Side-chain changes in an antibody against a DUF1801 protein

The target was a bacterial DUF1801 domain-containing protein: MSPAPQPHIPEVEAWFATTGDREPDLRAVDALIREHAPHLRPAMSGDMIGYGLIDYRPRSAKETRQLPILSLANQKRHMSLYACAVIDGEYVAELYADRLGSVSCGKSCIRFTRADRLDQAGLAEMLATIDERYARGDTLYG

The starting antibody Fv, numbered sequentially along each chain, was: VH: DVQLQESGPGLVKPSQSLSLTCTVTGYSIPDALFWNWIRQFPGNKLEWMGYIGNQGYTYYNPSLKSRISITRDTSKNQFFLQLNSVTTEDTATYYCAIMRRRSDYWGQGTLVTVSA VL: DIVLTQSPTIMSVSPGEKVTLTCSASSSVDSNNFYWYQQKPGSSPKVWIYSTSKLASGVPARFSGSGSGTSYSLTISSMEAEDAASYFCLQTSLDGWTFGGGTKLELK

Folding the sequences together gives this model.
């Protein structure tokens, strides 16, 4: 028996409440992220759920910013999973593009219209790969 | 320098199992993503047989699904093909490959002949 | 199972000529999951074009790819001797990855 997923913090729950008919799909993807990438802690990042917020300071900036490794977004024509992780100079989303299902895949963006169009096994493998690299301290930015 | 080397018997009798090993050098296991077996028949037709992924998930060509098994030993940087119940139609050059979208690494190939 | 058909099986081309190789699919293929492979005699195949139109590492700029749905092509703007090889299309789908039968490109 798998443990029940922990409730999200109030800000994330409020975000789900704004997503209308897409809420079940967004919650399904969130559940997969939390199951397979548990080290990537969720928090709000702008208008998206960010997973694995890390401190980042570009050389030209004085301030540290927080950037998510994964982001889940609700957009006008589709939902998006952003995966900003890079392995050996290639975006992980591009490396996994052949196994993610009926989706539109850019460099770091996986666009989908329904959660059931995603291949859960391929997505699970991608998420677990990112989580493993993050947990062992690898640099994931490109 | 990444190198892949296929090894195993070059001759297998019908109804037996074909077993091959791919040994990878010059590449760390954490960096390997998709470990494929591909074969090329006489007449140059290519067939993707299946792969094993970075997290151990397997994905097989449906035409082979009942007879194929791909496994790996990450501590030895090796992965393996087993094809059961072979016939003469399984005679081919077998390649192991790490297939990435922008670039890939292939072994040199090994001919396996299935003959009585 | 998606069948990829390449014809002709052999094409002879003079140096400097434009070359177009075609690949037809039995049903629609996602263009992000469509590839071309090159294989020279005695060597293993290597990825040449990925995502329909993107050149793999080290591929000369005279190569290009295009297509969508069931119809795809590889173009060489000006044939060179080193381009003589067999070219295979590949589609990747969850129902199984399939290669085309190949076109052998020869220098006339």
């Amino acid at each position: 028996m798998s443990p029940a997923p922990q409730p999200h913090i109030p800000e994330v729950e409020a975000w789900f409440a704004t997503t209308g008919d897409r809420e079940p799909d967004l919650r399904a993807v969130d559940a997969l992220i939390r199951e397979h990438a548990p080290h990537l802690r969720p928090a709000m990042s702008g208008d998206m759920i960010g997973y694995g917020l890390i401190d980042y300071r570009p050389r030209s900036a004085k301030e540290t910013r927080q950037l998510p490794i994964l982001s889940l977004a609700n957009q006008k024509r589709h939902m998006s999973l952003y995966a900003c992780a890079v392995i050996d100079g290639e975006y992980v989303a591009e490396l996994y593009a052949d196994r993610l299902g009926s989706v539109s895949c850019g460099k770091s963006c996986i666009r989908f219209t329904r959660a059931d169009r995603l291949d859960q096994a391929g997505l699970a493998e991608m998420l677990a790969t990112i989580d493993e690299r993050y947990a062992r301290g690898d640099t994931l930015y490109g | 320098d990444v190198q892949l080397q296929e090894s195993g018997p070059g001759l297998v009798k019908p109804s037996q199992s074909l077993s091959l090993t791919c040994t990878v050098t010059g590449y760390s296991i954490p960096d390997a993503l998709f470990w494929n077996w591909i074969r090329q028949f006489p007449g140059n037709k290519l067939e993707w047989m299946g792969y094993i992924g970075n997290q151990g998930y397997t994905y097989y060509n449906p035409s082979l699904k009942s007879r194929i098994s791909i496994t790996r030993d990450t501590s030895k940087n090796q992965f393996f093909l087993q094809l059961n119940s072979v016939t003469t139609e399984d005679t081919a050059t077998y390649y192991c490959a790490i297939m990435r979208r922008r670039s890939d690494y292939w072994g040199q190939g090994t001919l396996v002949t299935v003959s009585a | 199972d998606i069948v990829l058909t390449q014809s002709p099986t052999i094409m002879s081309v003079s140096p400097g000529e434009k070359v177009t190789l075609t690949c037809s699919a039995s049903s629609s293929v996602d263009s992000n999951n469509f590839y071309w492979y090159q294989q020279k005699p005695g060597s293993s195949p290597k990825v040449w074009i990925y995502s329909t139109s993107k050149l793999a590492s080290g591929v000369p700029a005279r190569f290009s790819g295009s297509g969508s749905g069931t119809s795809y092509s590889l173009t060489i703007s000006s044939m060179e001797a080193e381009d003589a090889a067999s070219y295979f299309c590949l589609q990747t789908s969850l129902d199984g990855w399939t290669f085309g039968g190949g076109t052998k490109l020869e220098l006339k």

All structures and binding effects here were computed rather than measured, and they may be mistaken.

The first candidate carried heavy-chain M99R, and its predicted affinity was higher than the starting design's. Met99, in CDR-H3, had made no lasting contact, whereas arginine formed a salt bridge with Asp98 on a target helix. Pairing an idle position with a nearby acid probably explained the gain, although other contacts shifted too. This became the parent sequence.

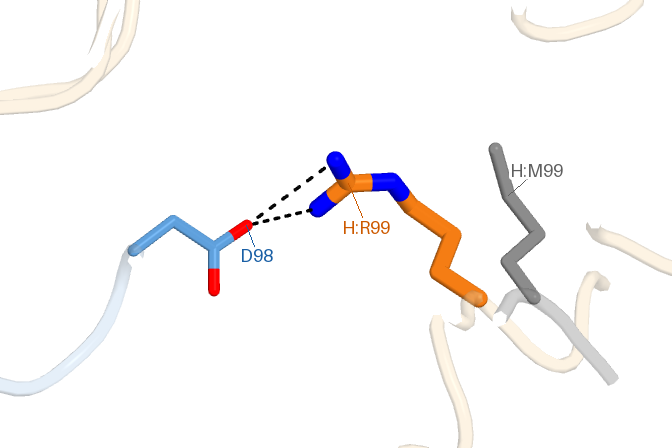
Heavy-chain M99R beside target Asp98, with the old side chain gray, the new one orange and the target blue. These views use one predicted model apiece and draw its polar contacts as dashes; the discussion ignores those that don't recur across predictions.

Heavy-chain G53D scored far below the parent sequence in predicted binding. Gly53, in CDR-H2, had only grazed target Glu125, and the candidate could not be placed reliably on the target. Adding a side chain may have crowded this spot, and a negative charge would also have faced another acid.

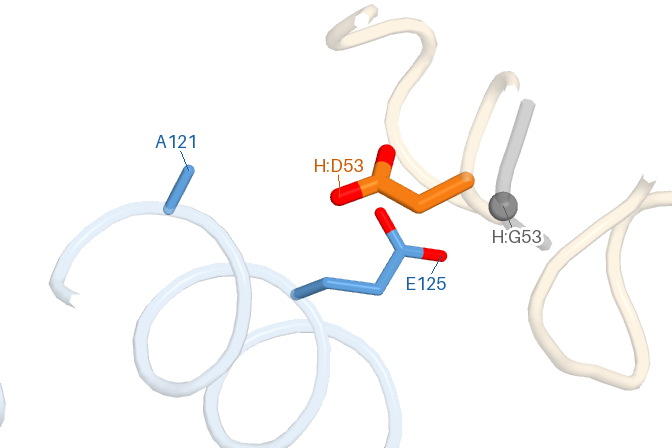
Heavy-chain G53D overlaid on the earlier pose, near target Ala121 and Glu125.

With heavy-chain D31S and N54G together, predicted affinity fell sharply. Asp31 in CDR-H1 had formed a salt bridge with target Arg133, and Asn54 in CDR-H2 a backbone hydrogen bond with target Glu125. No dependable binding mode emerged. Losing the charge pair was a plausible cause, but the replacements were not separated.

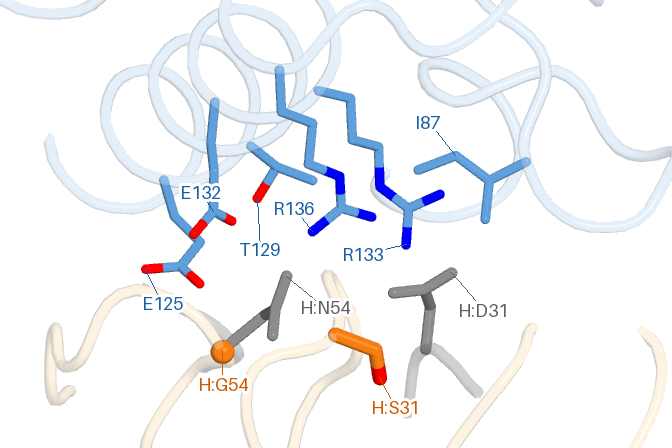
Heavy-chain D31S and N54G overlaid on the earlier pose, near target Glu125, Thr129, Arg133 and Arg136.

Light-chain T92I was predicted to weaken binding greatly. Thr92 in CDR-L3 had rested against target Asp98, and with isoleucine the model found no convincing complex. A bulkier, wholly nonpolar side chain probably made a poor neighbor for that carboxylate.

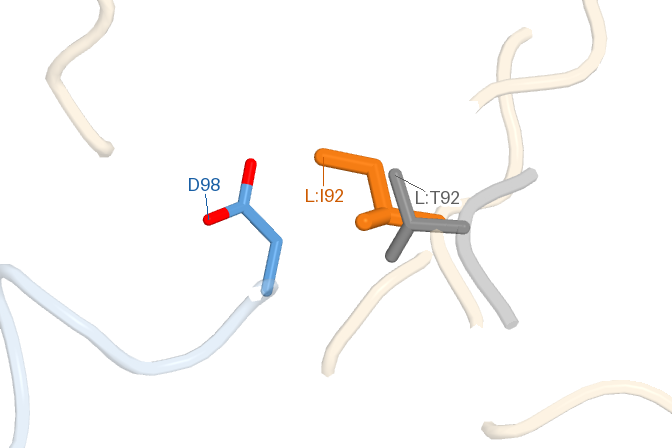
Light-chain T92I overlaid on the earlier pose, beside target Asp98.

Combining heavy-chain Q55T with light-chain W97R left predicted affinity about the same. Gln55 in CDR-H2 had hydrogen-bonded to target Glu125 and Glu132, while the shorter threonine merely lay against target Ala128 and Glu132. In CDR-L3, arginine traded Trp97's packing against target Asp98 and Arg99 for a salt bridge with Asp98. The pose shifted, and gains may have offset losses. Neither replacement was kept.

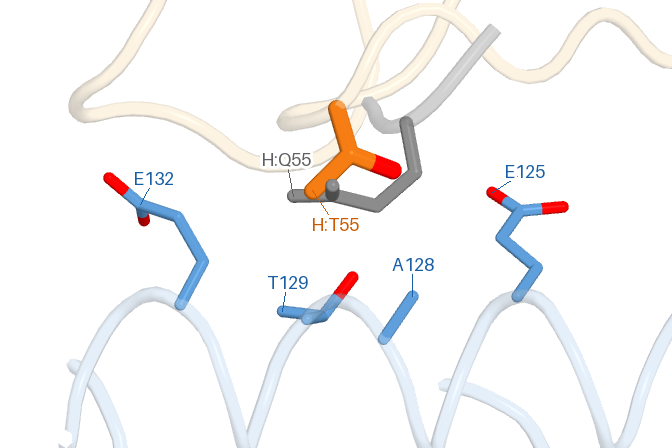
Heavy-chain Q55T near target Glu125, Ala128, Thr129 and Glu132.

The candidate with heavy-chain R100H and R101W came out far behind in the prediction. In CDR-H3, Arg100 had formed a salt bridge with target Glu90, and Arg101 had lain against target Glu94 and Ala97. The new binding mode was uncertain. Swapping flexible, positive side chains for rigid rings probably suited this acidic patch badly, though neither replacement could be blamed alone.

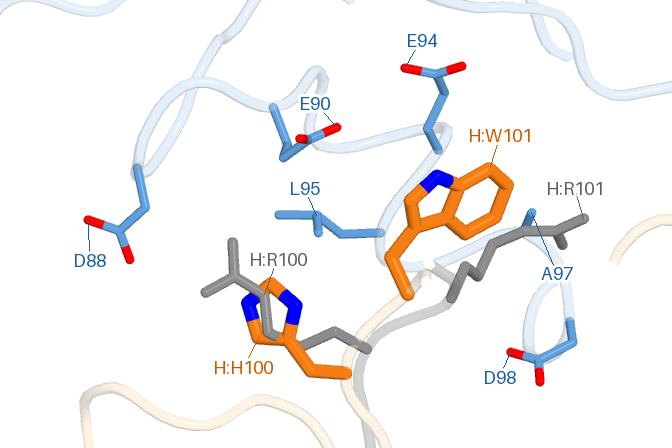
Heavy-chain R100H and R101W near target Asp88, Glu90, Glu94 and Asp98.

Predicted affinity rose substantially with heavy-chain W35L and Y57F. Position 35, in CDR-H1, made no steady target contact as either residue. Tyr57 in CDR-H2 had hydrogen-bonded to target His36 and Glu125, whereas phenylalanine settled against target Ala121, Ala124 and Glu125. The pose moved, and the salt bridge to target Glu90 passed from heavy-chain Arg100 to Arg101. A nonpolar ring may have suited this alanine-rich helix face, or the smaller leucine may have let the loops resettle. Both replacements entered the parent sequence.

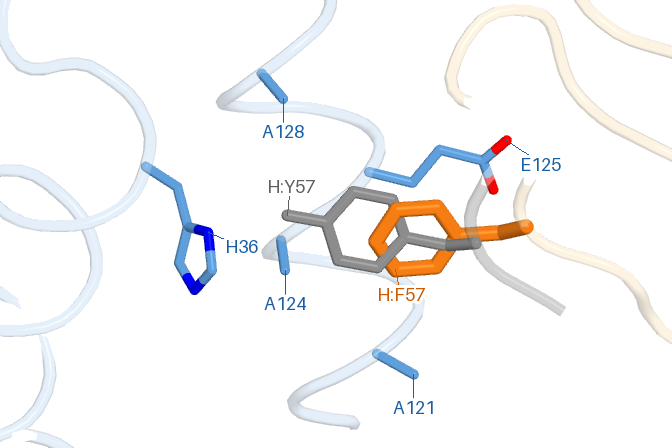
Heavy-chain Y57F near target His36, Ala121, Ala124, Glu125 and Ala128.

Heavy-chain N54G paired with light-chain T92R came out ahead in the prediction. Glycine gave up Asn54's hydrogen bond to target Thr129, while nearby heavy-chain Phe57 gained contact with target Ala128. Arg92 lay against target Asp98 without threonine's hydrogen bond. No salt bridge appeared there, but a positive charge near the acid may still have helped. Both were carried forward. That glycine was acceptable here also pointed toward D31S as the earlier problem, though the background had changed.

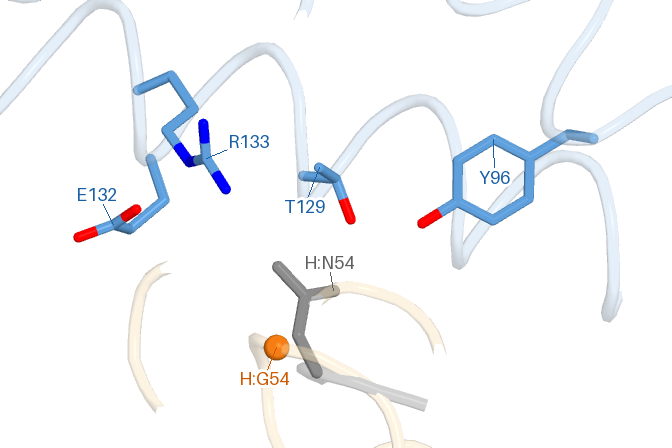
Heavy-chain N54G near target Tyr96, Thr129, Glu132 and Arg133.

For heavy-chain F34V with light-chain R92K, predicted affinity was much lower. Phe34 in CDR-H1 had covered target Leu95 and Tyr96, and Arg92 had adjoined target Asp98. The candidate had no trustworthy placement. Since lysine preserved the charge, losing the aromatic ring against a hydrophobic patch seemed the likelier cause, but neither replacement was tested alone.

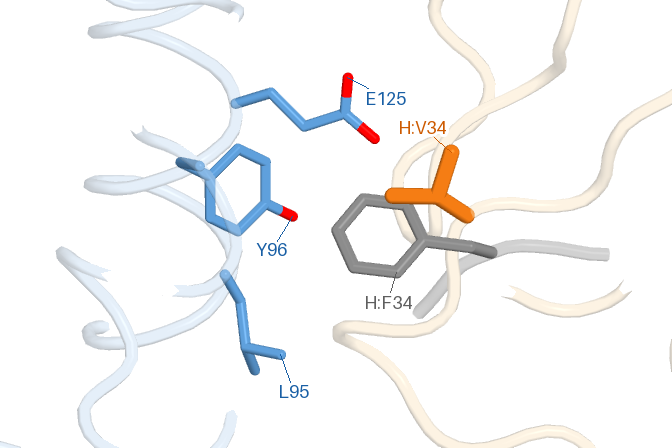
Heavy-chain F34V near target Leu95, Tyr96 and Glu125.

Heavy-chain G53I and R100Y together were predicted to weaken binding severely. Gly53 had just brushed target Glu125, and Arg100 target Asp88, so there was little direct contact to lose, yet the model could not settle on a complex. Both an acidic and a nonpolar replacement for Gly53 had now accompanied large drops, suggesting a need for space or backbone flexibility. Removing positive charge near Asp88 may also have contributed.

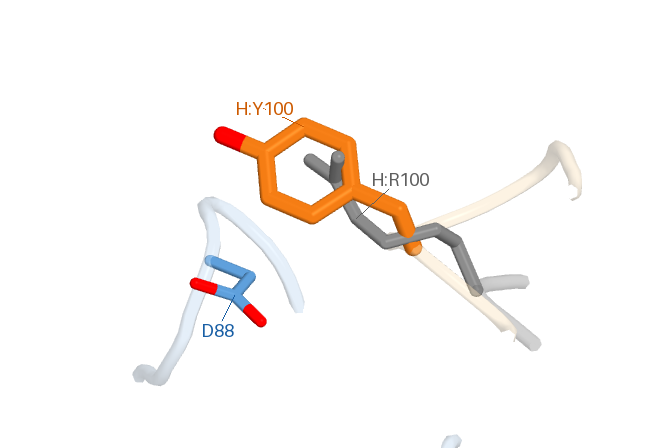
Heavy-chain R100Y overlaid on the earlier pose, beside target Asp88.

The prediction hardly moved for heavy-chain R101E with light-chain N33L. Glutamate lost Arg101's salt bridge to target Glu90 and its contact with target Glu94, but still touched Glu90. In CDR-L1, leucine kept Asn33's contact with target Asp98 and also reached target Ala97. Either the extra packing compensated for the charge reversal or that salt bridge mattered little. The parent sequence was retained.

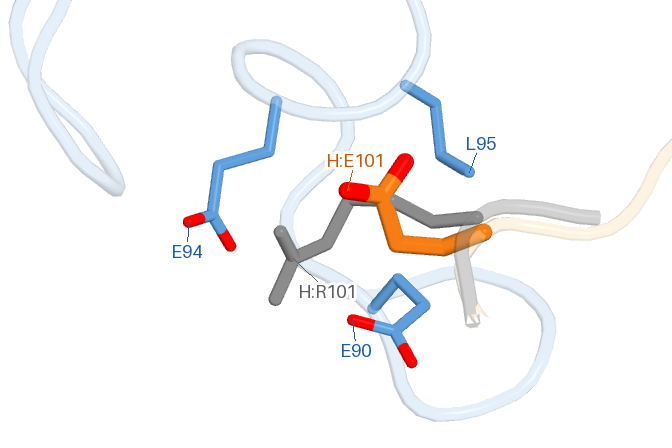
Heavy-chain R101E near target Glu90, Glu94 and Leu95.

Heavy-chain S103F scored about level with the parent sequence in predicted binding and was not adopted. Neither side chain at this CDR-H3 position engaged the target consistently, so the ring presumably added little. Nearby, heavy-chain Arg100 gained a salt bridge with target Asp88, while Arg101 lost packing against target Glu90.

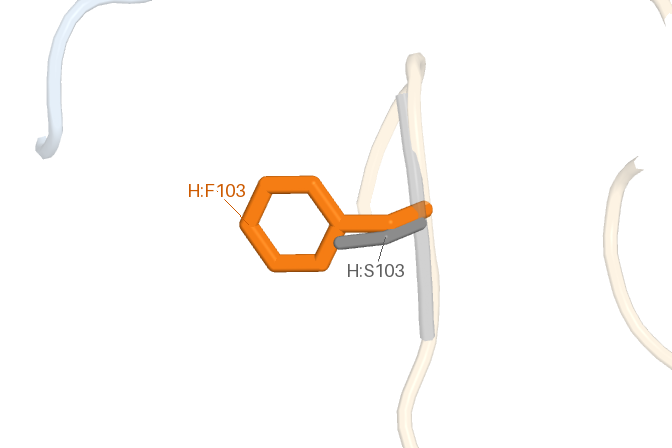
Heavy-chain S103F, with no target residue close enough to be drawn.

Predicted affinity fell with light-chain R92S. Serine stayed against target Asp98 and even hydrogen-bonded to it, but heavy-chain Arg99 lost its hydrogen bond to the backbone of target Leu95. This single replacement showed that the prediction preferred arginine to a small hydroxyl group here, perhaps for its charge and reach, or for supporting the neighboring contacts.

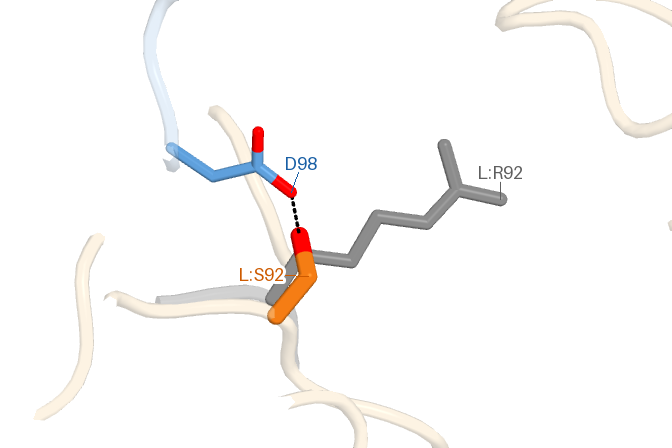
Light-chain R92S beside target Asp98.

Heavy-chain Y59Q made no appreciable difference to predicted affinity. Tyr59 in CDR-H2 had leaned on target Arg99, and glutamine kept that contact while adding a hydrogen bond. An amide apparently served about as well as a ring against this arginine, and tyrosine stayed.

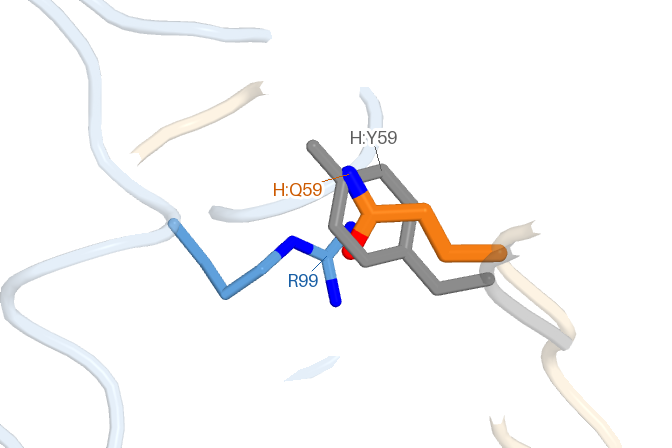
Heavy-chain Y59Q beside target Arg99.

Light-chain S93R came out behind in the prediction. Like serine, arginine at this CDR-L3 position only skimmed target Asp98. Meanwhile, heavy-chain Arg99 lost its hydrogen bond to the target Leu95 backbone, and light-chain Leu94 lost contact with target Gly101. The larger side chain may have disturbed its neighbors without gaining a partner of its own.

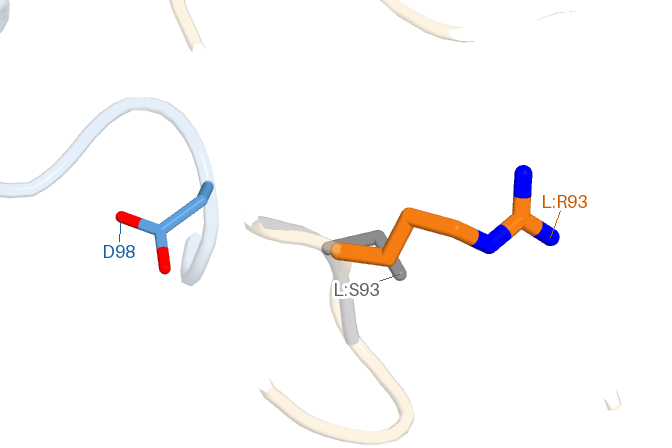
Light-chain S93R near target Asp98.

The best design overall carried heavy-chain W35L, N54G, Y57F and M99R with light-chain T92R. Its predicted affinity was far higher than at the start, and its interface was modelled with confidence.

Its sequence was: VH: DVQLQESGPGLVKPSQSLSLTCTVTGYSIPDALFLNWIRQFPGNKLEWMGYIGGQGFTYYNPSLKSRISITRDTSKNQFFLQLNSVTTEDTATYYCAIRRRRSDYWGQGTLVTVSA VL: DIVLTQSPTIMSVSPGEKVTLTCSASSSVDSNNFYWYQQKPGSSPKVWIYSTSKLASGVPARFSGSGSGTSYSLTISSMEAEDAASYFCLQRSLDGWTFGGGTKLELK

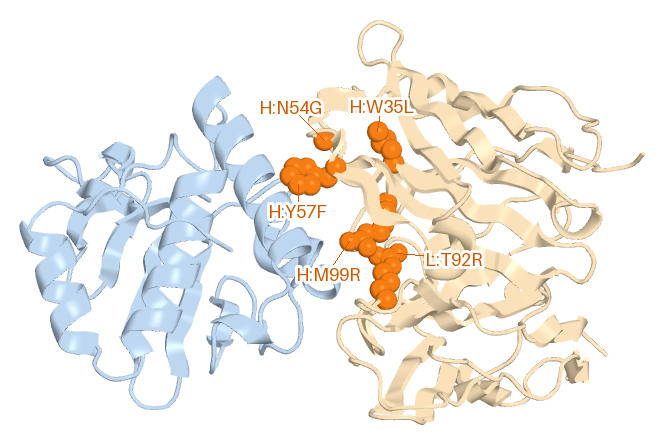
The whole final complex, with the target pale blue, the binder pale orange and the side chains that differ from the start as orange spheres.

The predictions favored a binder organized around target Asp98, with arginines at heavy-chain 99 and light-chain 92 and a hydrogen bond from light-chain Trp97. The best design also set aromatic rings against the target's helices: heavy-chain Phe34 on Leu95 and Tyr96, and heavy-chain Phe57 on Ala124, Glu125 and Ala128. Heavy-chain Asp31 met the target's basic Arg133 and Arg136, while heavy-chain Arg100 to Arg102 faced the acidic loop holding Asp88 and Glu90. Support for most of these choices came from paired replacements or modelled contacts, so it was less direct than for the arginines around Asp98.

The predictions argued against a side chain at heavy-chain 53, isoleucine or serine at light-chain 92, and arginine at light-chain 93. More tentatively, they discouraged shrinking heavy-chain Phe34, removing the charge of heavy-chain Asp31, or putting a ring at heavy-chain 100. Heavy-chain 59 and 103 tolerated the replacements tried. Extra hydrogen bonds did not by themselves raise predicted affinity, and added positive charge appeared to help only where it could reach a target acid without displacing other contacts.